# Mutational analysis of an antibody Fv designed against an MmcQ/YjbR family protein

The target was an MmcQ/YjbR family DNA-binding protein from Bacteroidota.

Target sequence (residues cited without a prefix): MITTETFRKLALSFPGTMEAPHFDRAAFKVINKRIFATMHEASSMVNIKLSPADQPVYCSFDDAAVYPVPNKWGQQGWTTFELKKIPEALALDALNTAYNDVFKKK

Starting Fv (heavy chain H: and light chain L:, each numbered sequentially): VH: QVQLVQSGAEVKKPGASVKVSCKASGYTSDLDEMHWVRQAPGQGLEWMGRILLETGSTKYAPRLQDRVTMTRDTSTSTVYMELSSLRSEDTAVYYCARTNFRPDSPWYWGQGTTVTVSS VL: DVVMTQSPLSLPVTLGQPASISCKSSQSLEDDNGKSFLNWFQQRPGQSPRRLIYEVSNRDSGVPDRFSGSGSGTDFTLKISRVEAEDVGVYYCMQLTHFPYTFGQGTRLEIK

All structures and changes in binding were predicted computationally, and none was measured in the laboratory.

## H:E33K

The first mutation reversed the charge of H:E33, a CDR-H1 glutamate with no stable target contact. It was predicted to be beneficial, and the mutant became the incumbent, the design on which further mutations were made and judged. The lysine hydrogen-bonded to the backbone of S60 and packed against F61, while H:L31 gained a contact with P87. Lysine probably suited the site because its long aliphatic stem can lie against a ring while its amine donates a hydrogen bond to a carbonyl.

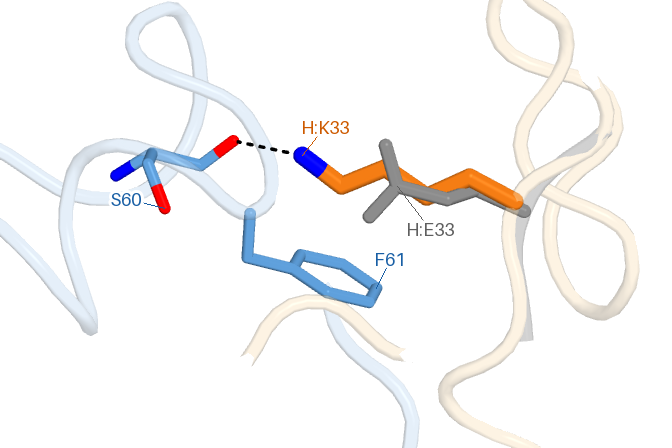
H:E33K beside target S60 and F61, with the old side chain in gray, the new one in orange and target residues in blue. Here and below, any dashes link polar atoms that lie close in one sampled model; the description keeps to bonds found in a majority of the models.

## H:L31V

In CDR-H1, H:L31 covered a hydrophobic patch formed by F61, P87, A89 and L90. Shortening it to valine was predicted to be deleterious, and the incumbent was retained. Valine still met F61, A89 and L90 but lost P87, suggesting that it lacked the reach to span the patch.

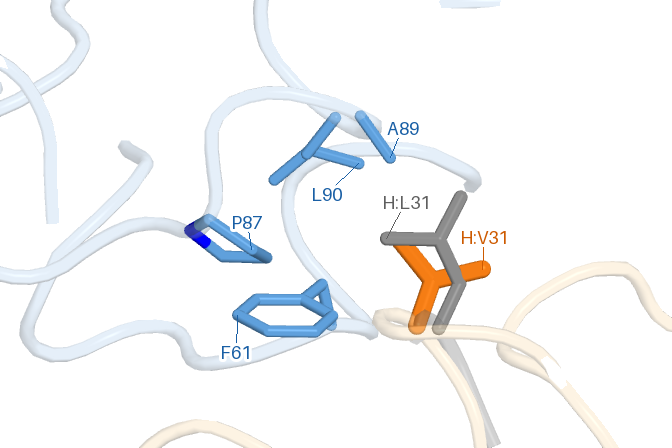
H:L31V with target F61, P87, A89 and L90.

## H:D104S

Serine replaced H:D104, a CDR-H3 aspartate that made no persistent contact with the target. The predicted effect was neutral, so the mutation was not carried forward. Serine did not engage the target either, and the negative charge seemed to matter little here.

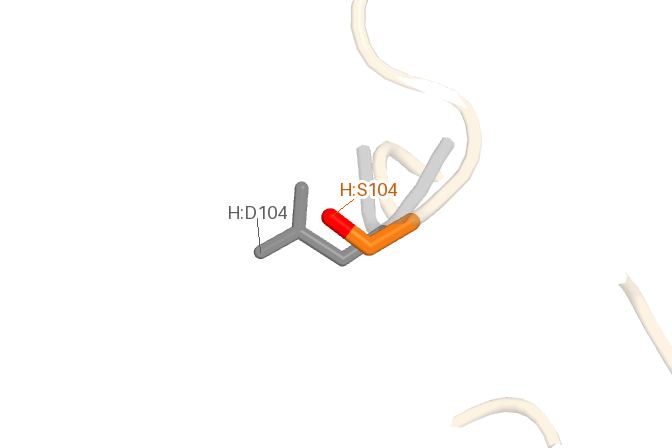
H:D104S, with no target residue near enough to be drawn.

## H:L52Y

The CDR-H2 leucine H:L52, which rested against F61 and D62, was changed to tyrosine. This mutation was predicted to be strongly deleterious and was discarded. The mutant could not be placed reliably on the target, leaving no new contacts to interpret. A long, rigid phenol may have been too bulky for the space that leucine occupied.

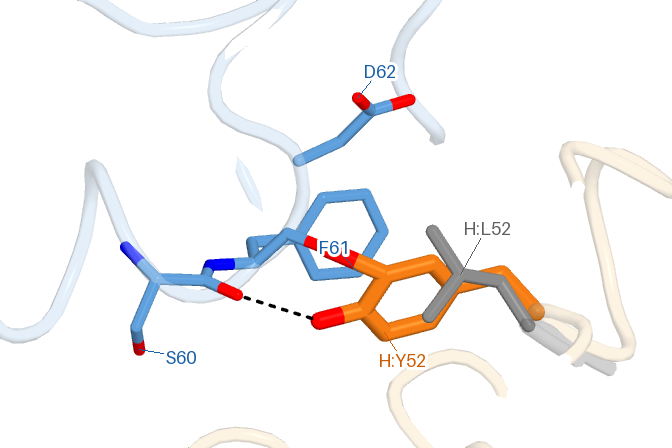
H:L52Y with target S60, F61 and D62.

## H:L31G

Glycine at H:L31 removed the side chain that lay across F61, P87, A89 and L90. A strongly deleterious effect was predicted, and the leucine stayed. Glycine only grazed F61 and P87. Elsewhere, H:E54 gained a hydrogen bond to the backbone of M1, and H:F101 exchanged its contact with V57 for one with D93. These adjustments apparently could not make up for the uncovered hydrophobic patch, and greater loop flexibility may have added to the cost.

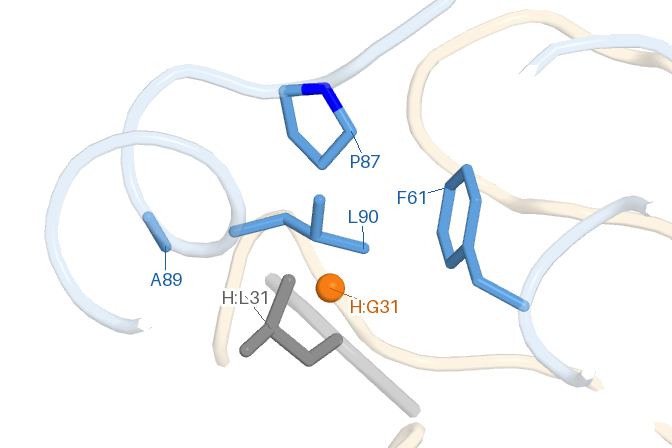
H:L31G with target F61, P87, A89 and L90.

## H:L52F

Phenylalanine was next placed at H:L52, where leucine contacted F61 and D62. The substitution was predicted to be severely deleterious and was rejected. As with tyrosine, no dependable binding geometry emerged. Because phenylalanine lacks the hydroxyl group, the size and flat shape of the ring were the likelier problem in both mutants.

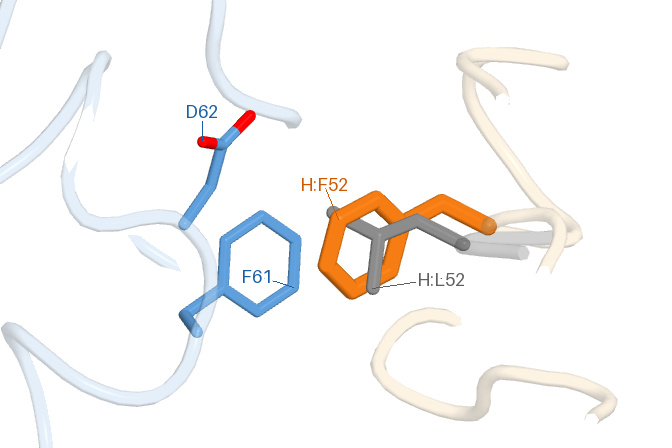
H:L52F with target F61 and D62.

## H:P106R

H:P106, a CDR-H3 proline with no lasting target contact, was mutated to arginine. Predicted binding was essentially unchanged, and the incumbent stood. The arginine found no partner on the target, which may explain why so large a change in size and charge was tolerated.

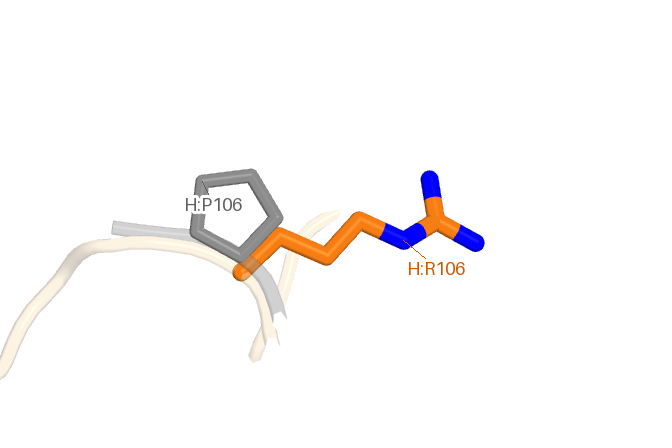
H:P106R, with no target residue within drawing range.

## H:F101V

The ring of H:F101 in CDR-H3 sat among the helical residues V57, Y58, F61 and L90. Its replacement by valine was predicted to be highly deleterious, so phenylalanine was kept. The modelled complex was too uncertain for contacts to be assigned. A small branched side chain probably could not bridge these residues, consistent with the ring serving as a hydrophobic anchor.

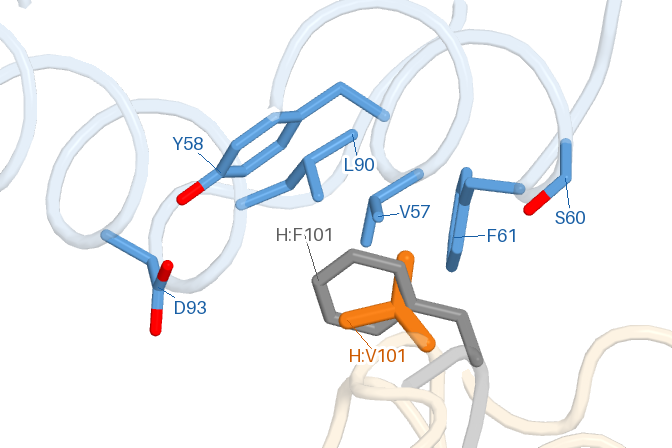
H:F101V with target V57, Y58, S60, F61, L90 and D93.

## H:K59H

Histidine was substituted for H:K59, the CDR-H2 lysine that formed a salt bridge with D63 in a target loop. The change was predicted to be deleterious and was dropped. Histidine made no stable target contact. Being shorter and mostly uncharged at neutral pH, it presumably offered neither the reach nor the charge to pair with the aspartate.

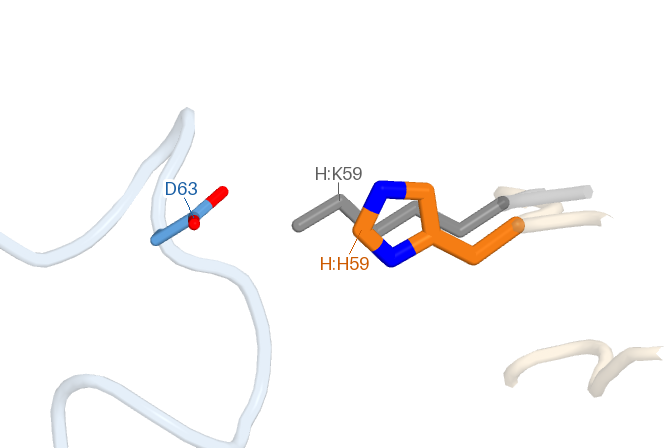
H:K59H with target D63.

## H:R102Y

H:R102 in CDR-H3 hydrogen-bonded to Y58 and formed a salt bridge with D93. Tyrosine at this position was predicted to be deleterious, and arginine remained. The tyrosine leaned against V57 and hydrogen-bonded to D93, but the bond to Y58 was gone. A neutral hydrogen bond and some new packing appeared to be a poor exchange for a charged guanidinium group that engaged both partners.

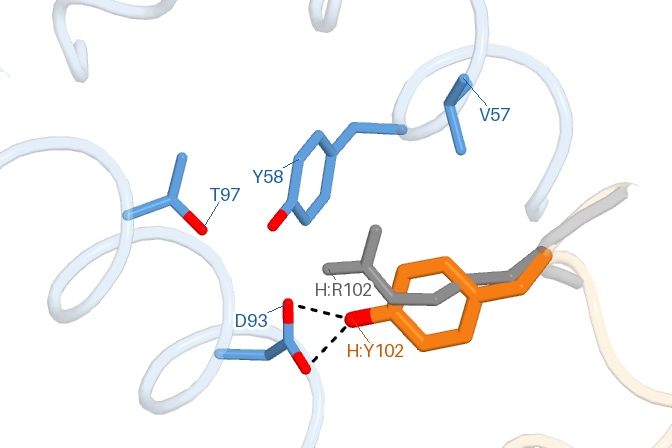
H:R102Y with target V57, Y58, D93 and T97.

## L:F37W

In CDR-L1, L:F37 had no consistent contact with the target and was enlarged to tryptophan. The mutation was predicted to be beneficial and joined H:E33K in the incumbent. Tryptophan packed against P56 and S60 in a target helix. The larger indole probably closed a gap that phenylalanine had left open, and proline rings are generally good partners for aromatic side chains.

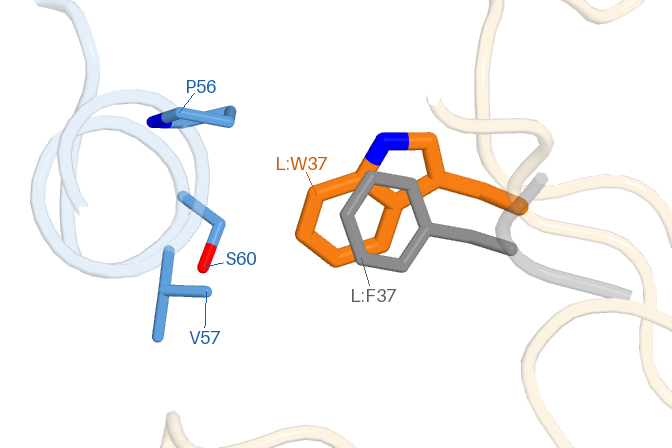
L:F37W with target P56, V57 and S60.

## H:L31F

Phenylalanine was introduced at H:L31, whose leucine still touched F61, P87, A89 and L90. The predicted effect was deleterious, leaving the incumbent in place. The ring contacted A89 and L90 but neither F61 nor P87. H:T55 also lost its contact with P87, although H:D30 now touched A89 and H:S57 hydrogen-bonded to D62. Together with the valine and glycine mutants, this suggested that the patch favored the shape of leucine over either less or more bulk.

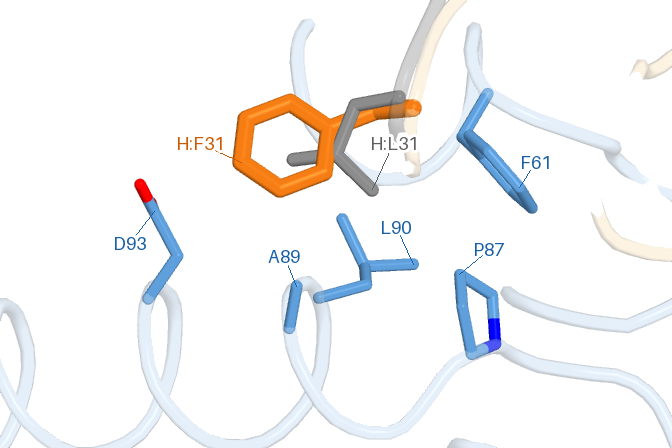
H:L31F with target F61, P87, A89, L90 and D93.

## H:L53P

Proline replaced H:L53, a CDR-H2 residue that did not stably engage the target. This was predicted to be beneficial, and the mutant became the incumbent. Proline made no steady target contact of its own. The hydrogen bond from H:S57 to D62, present in the starting design, returned, while H:F101 lost a backbone hydrogen bond to S60 and L:K35 lost contact with P56.

These contacts did not clearly explain the result, since the same bond to D62 had appeared with H:L31F. Proline may have stiffened CDR-H2 in a conformation suited to the target.

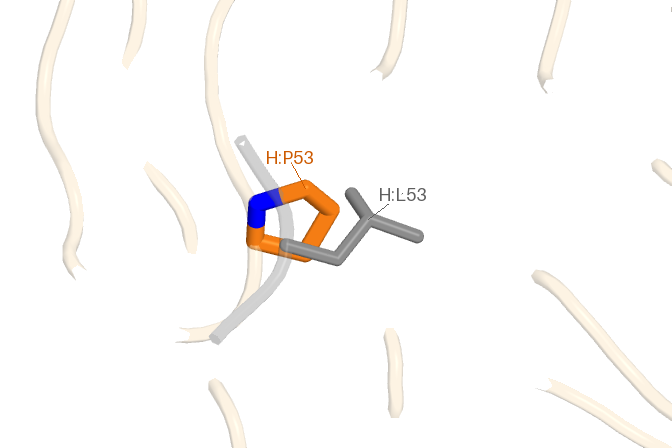
H:L53P, with no target residue close enough to show.

## H:S57R

H:S57, the CDR-H2 serine hydrogen-bonded to D62, was changed to arginine. The mutation was predicted to be neutral and was not adopted. Arginine formed a salt bridge with D62 and packed against both D62 and K85, bringing its positive charge near that of K85. Repulsion from this lysine plausibly offset the new attraction.

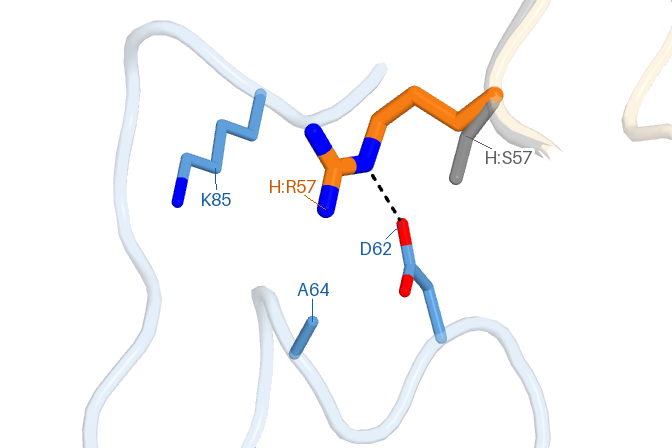
H:S57R with target D62, A64 and K85.

## H:L52I

H:L52, still lying against F61 and D62, was exchanged for its isomer isoleucine. No appreciable change in binding was predicted, and leucine was retained. Isoleucine preserved both contacts, although H:K33 no longer touched F61. In contrast to the aromatic residues, an aliphatic side chain of the same volume seemed to fit despite its different branching.

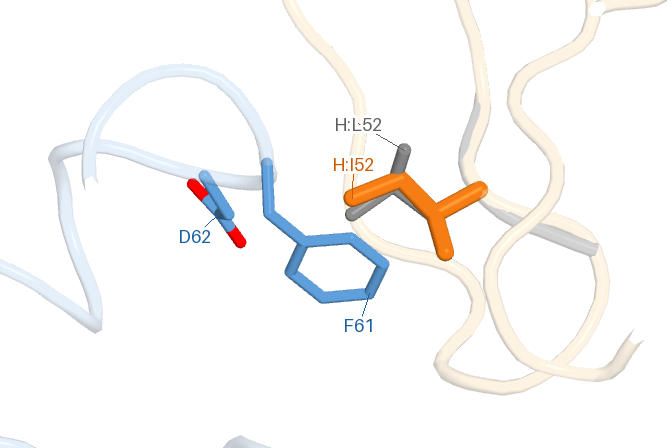
H:L52I with target F61 and D62.

## H:T99A

Alanine was substituted for H:T99, a CDR-H3 threonine without a stable target contact. The predicted outcome was neutral, and the incumbent was unchanged. Alanine likewise stayed out of the interface, implying that the hydroxyl and methyl groups of threonine contributed little.

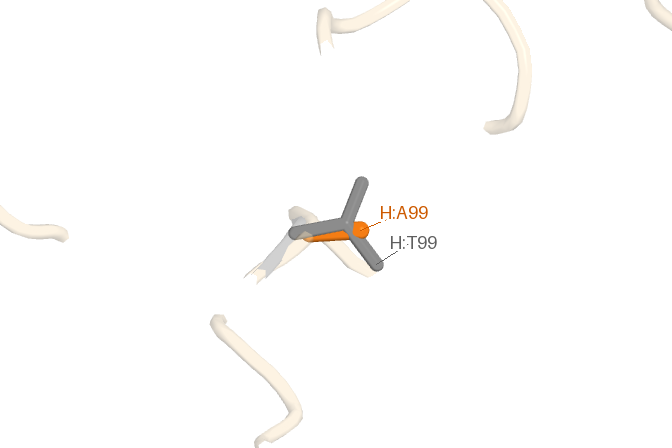
H:T99A, with no target residue near enough to appear.

## The combination of H:E33K, H:L53P and L:F37W

The best design overall carried H:E33K, H:L53P and L:F37W. Together they were predicted to be strongly beneficial relative to the starting Fv, and the interface was modelled with confidence.

Final Fv: VH: QVQLVQSGAEVKKPGASVKVSCKASGYTSDLDKMHWVRQAPGQGLEWMGRILPETGSTKYAPRLQDRVTMTRDTSTSTVYMELSSLRSEDTAVYYCARTNFRPDSPWYWGQGTTVTVSS VL: DVVMTQSPLSLPVTLGQPASISCKSSQSLEDDNGKSWLNWFQQRPGQSPRRLIYEVSNRDSGVPDRFSGSGSGTDFTLKISRVEAEDVGVYYCMQLTHFPYTFGQGTRLEIK

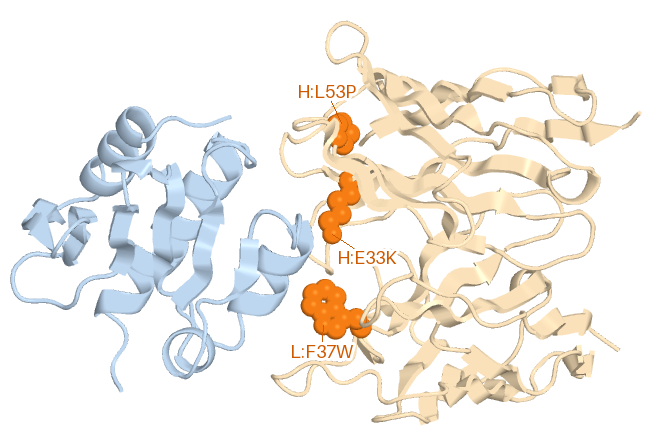
The whole final complex, with the target in pale blue, the binder in pale orange and the side chains that differ from the start as orange spheres.

## What the predictions favored against this target

The predictions favored a closely fitted hydrophobic core around target F61. This called for an aromatic ring at H:F101 against V57, Y58, F61 and L90, leucine at H:L31 across F61, P87, A89 and L90, and leucine or isoleucine at H:L52 against F61 and D62. Tryptophan at L:37 extended the packing over P56, V57 and S60 in the final model, while proline at H:53 seemed to help indirectly.

Around this core, long basic side chains were preferred where they had a suitable partner: H:K33 with the S60 backbone, H:K59 with D63, and H:R102 with D93 and Y58. The final model also showed a salt bridge from H:R50 to D62, packing of H:E54 and H:T55 against P87 and of H:P103 against V57, and a hydrogen bond from L:N33 to the P52 backbone. Those positions were never mutated, so their preferences remained untested.

The changes most strongly disfavored were aromatic rings at H:52, glycine at H:31 and valine at H:101. Smaller predicted penalties followed valine or phenylalanine at H:31 and the mutations that removed the salt bridges to D63 and D93. Extra positive charge brought no predicted benefit where it lacked a partner, as at H:106, or lay close to target K85, as at H:57.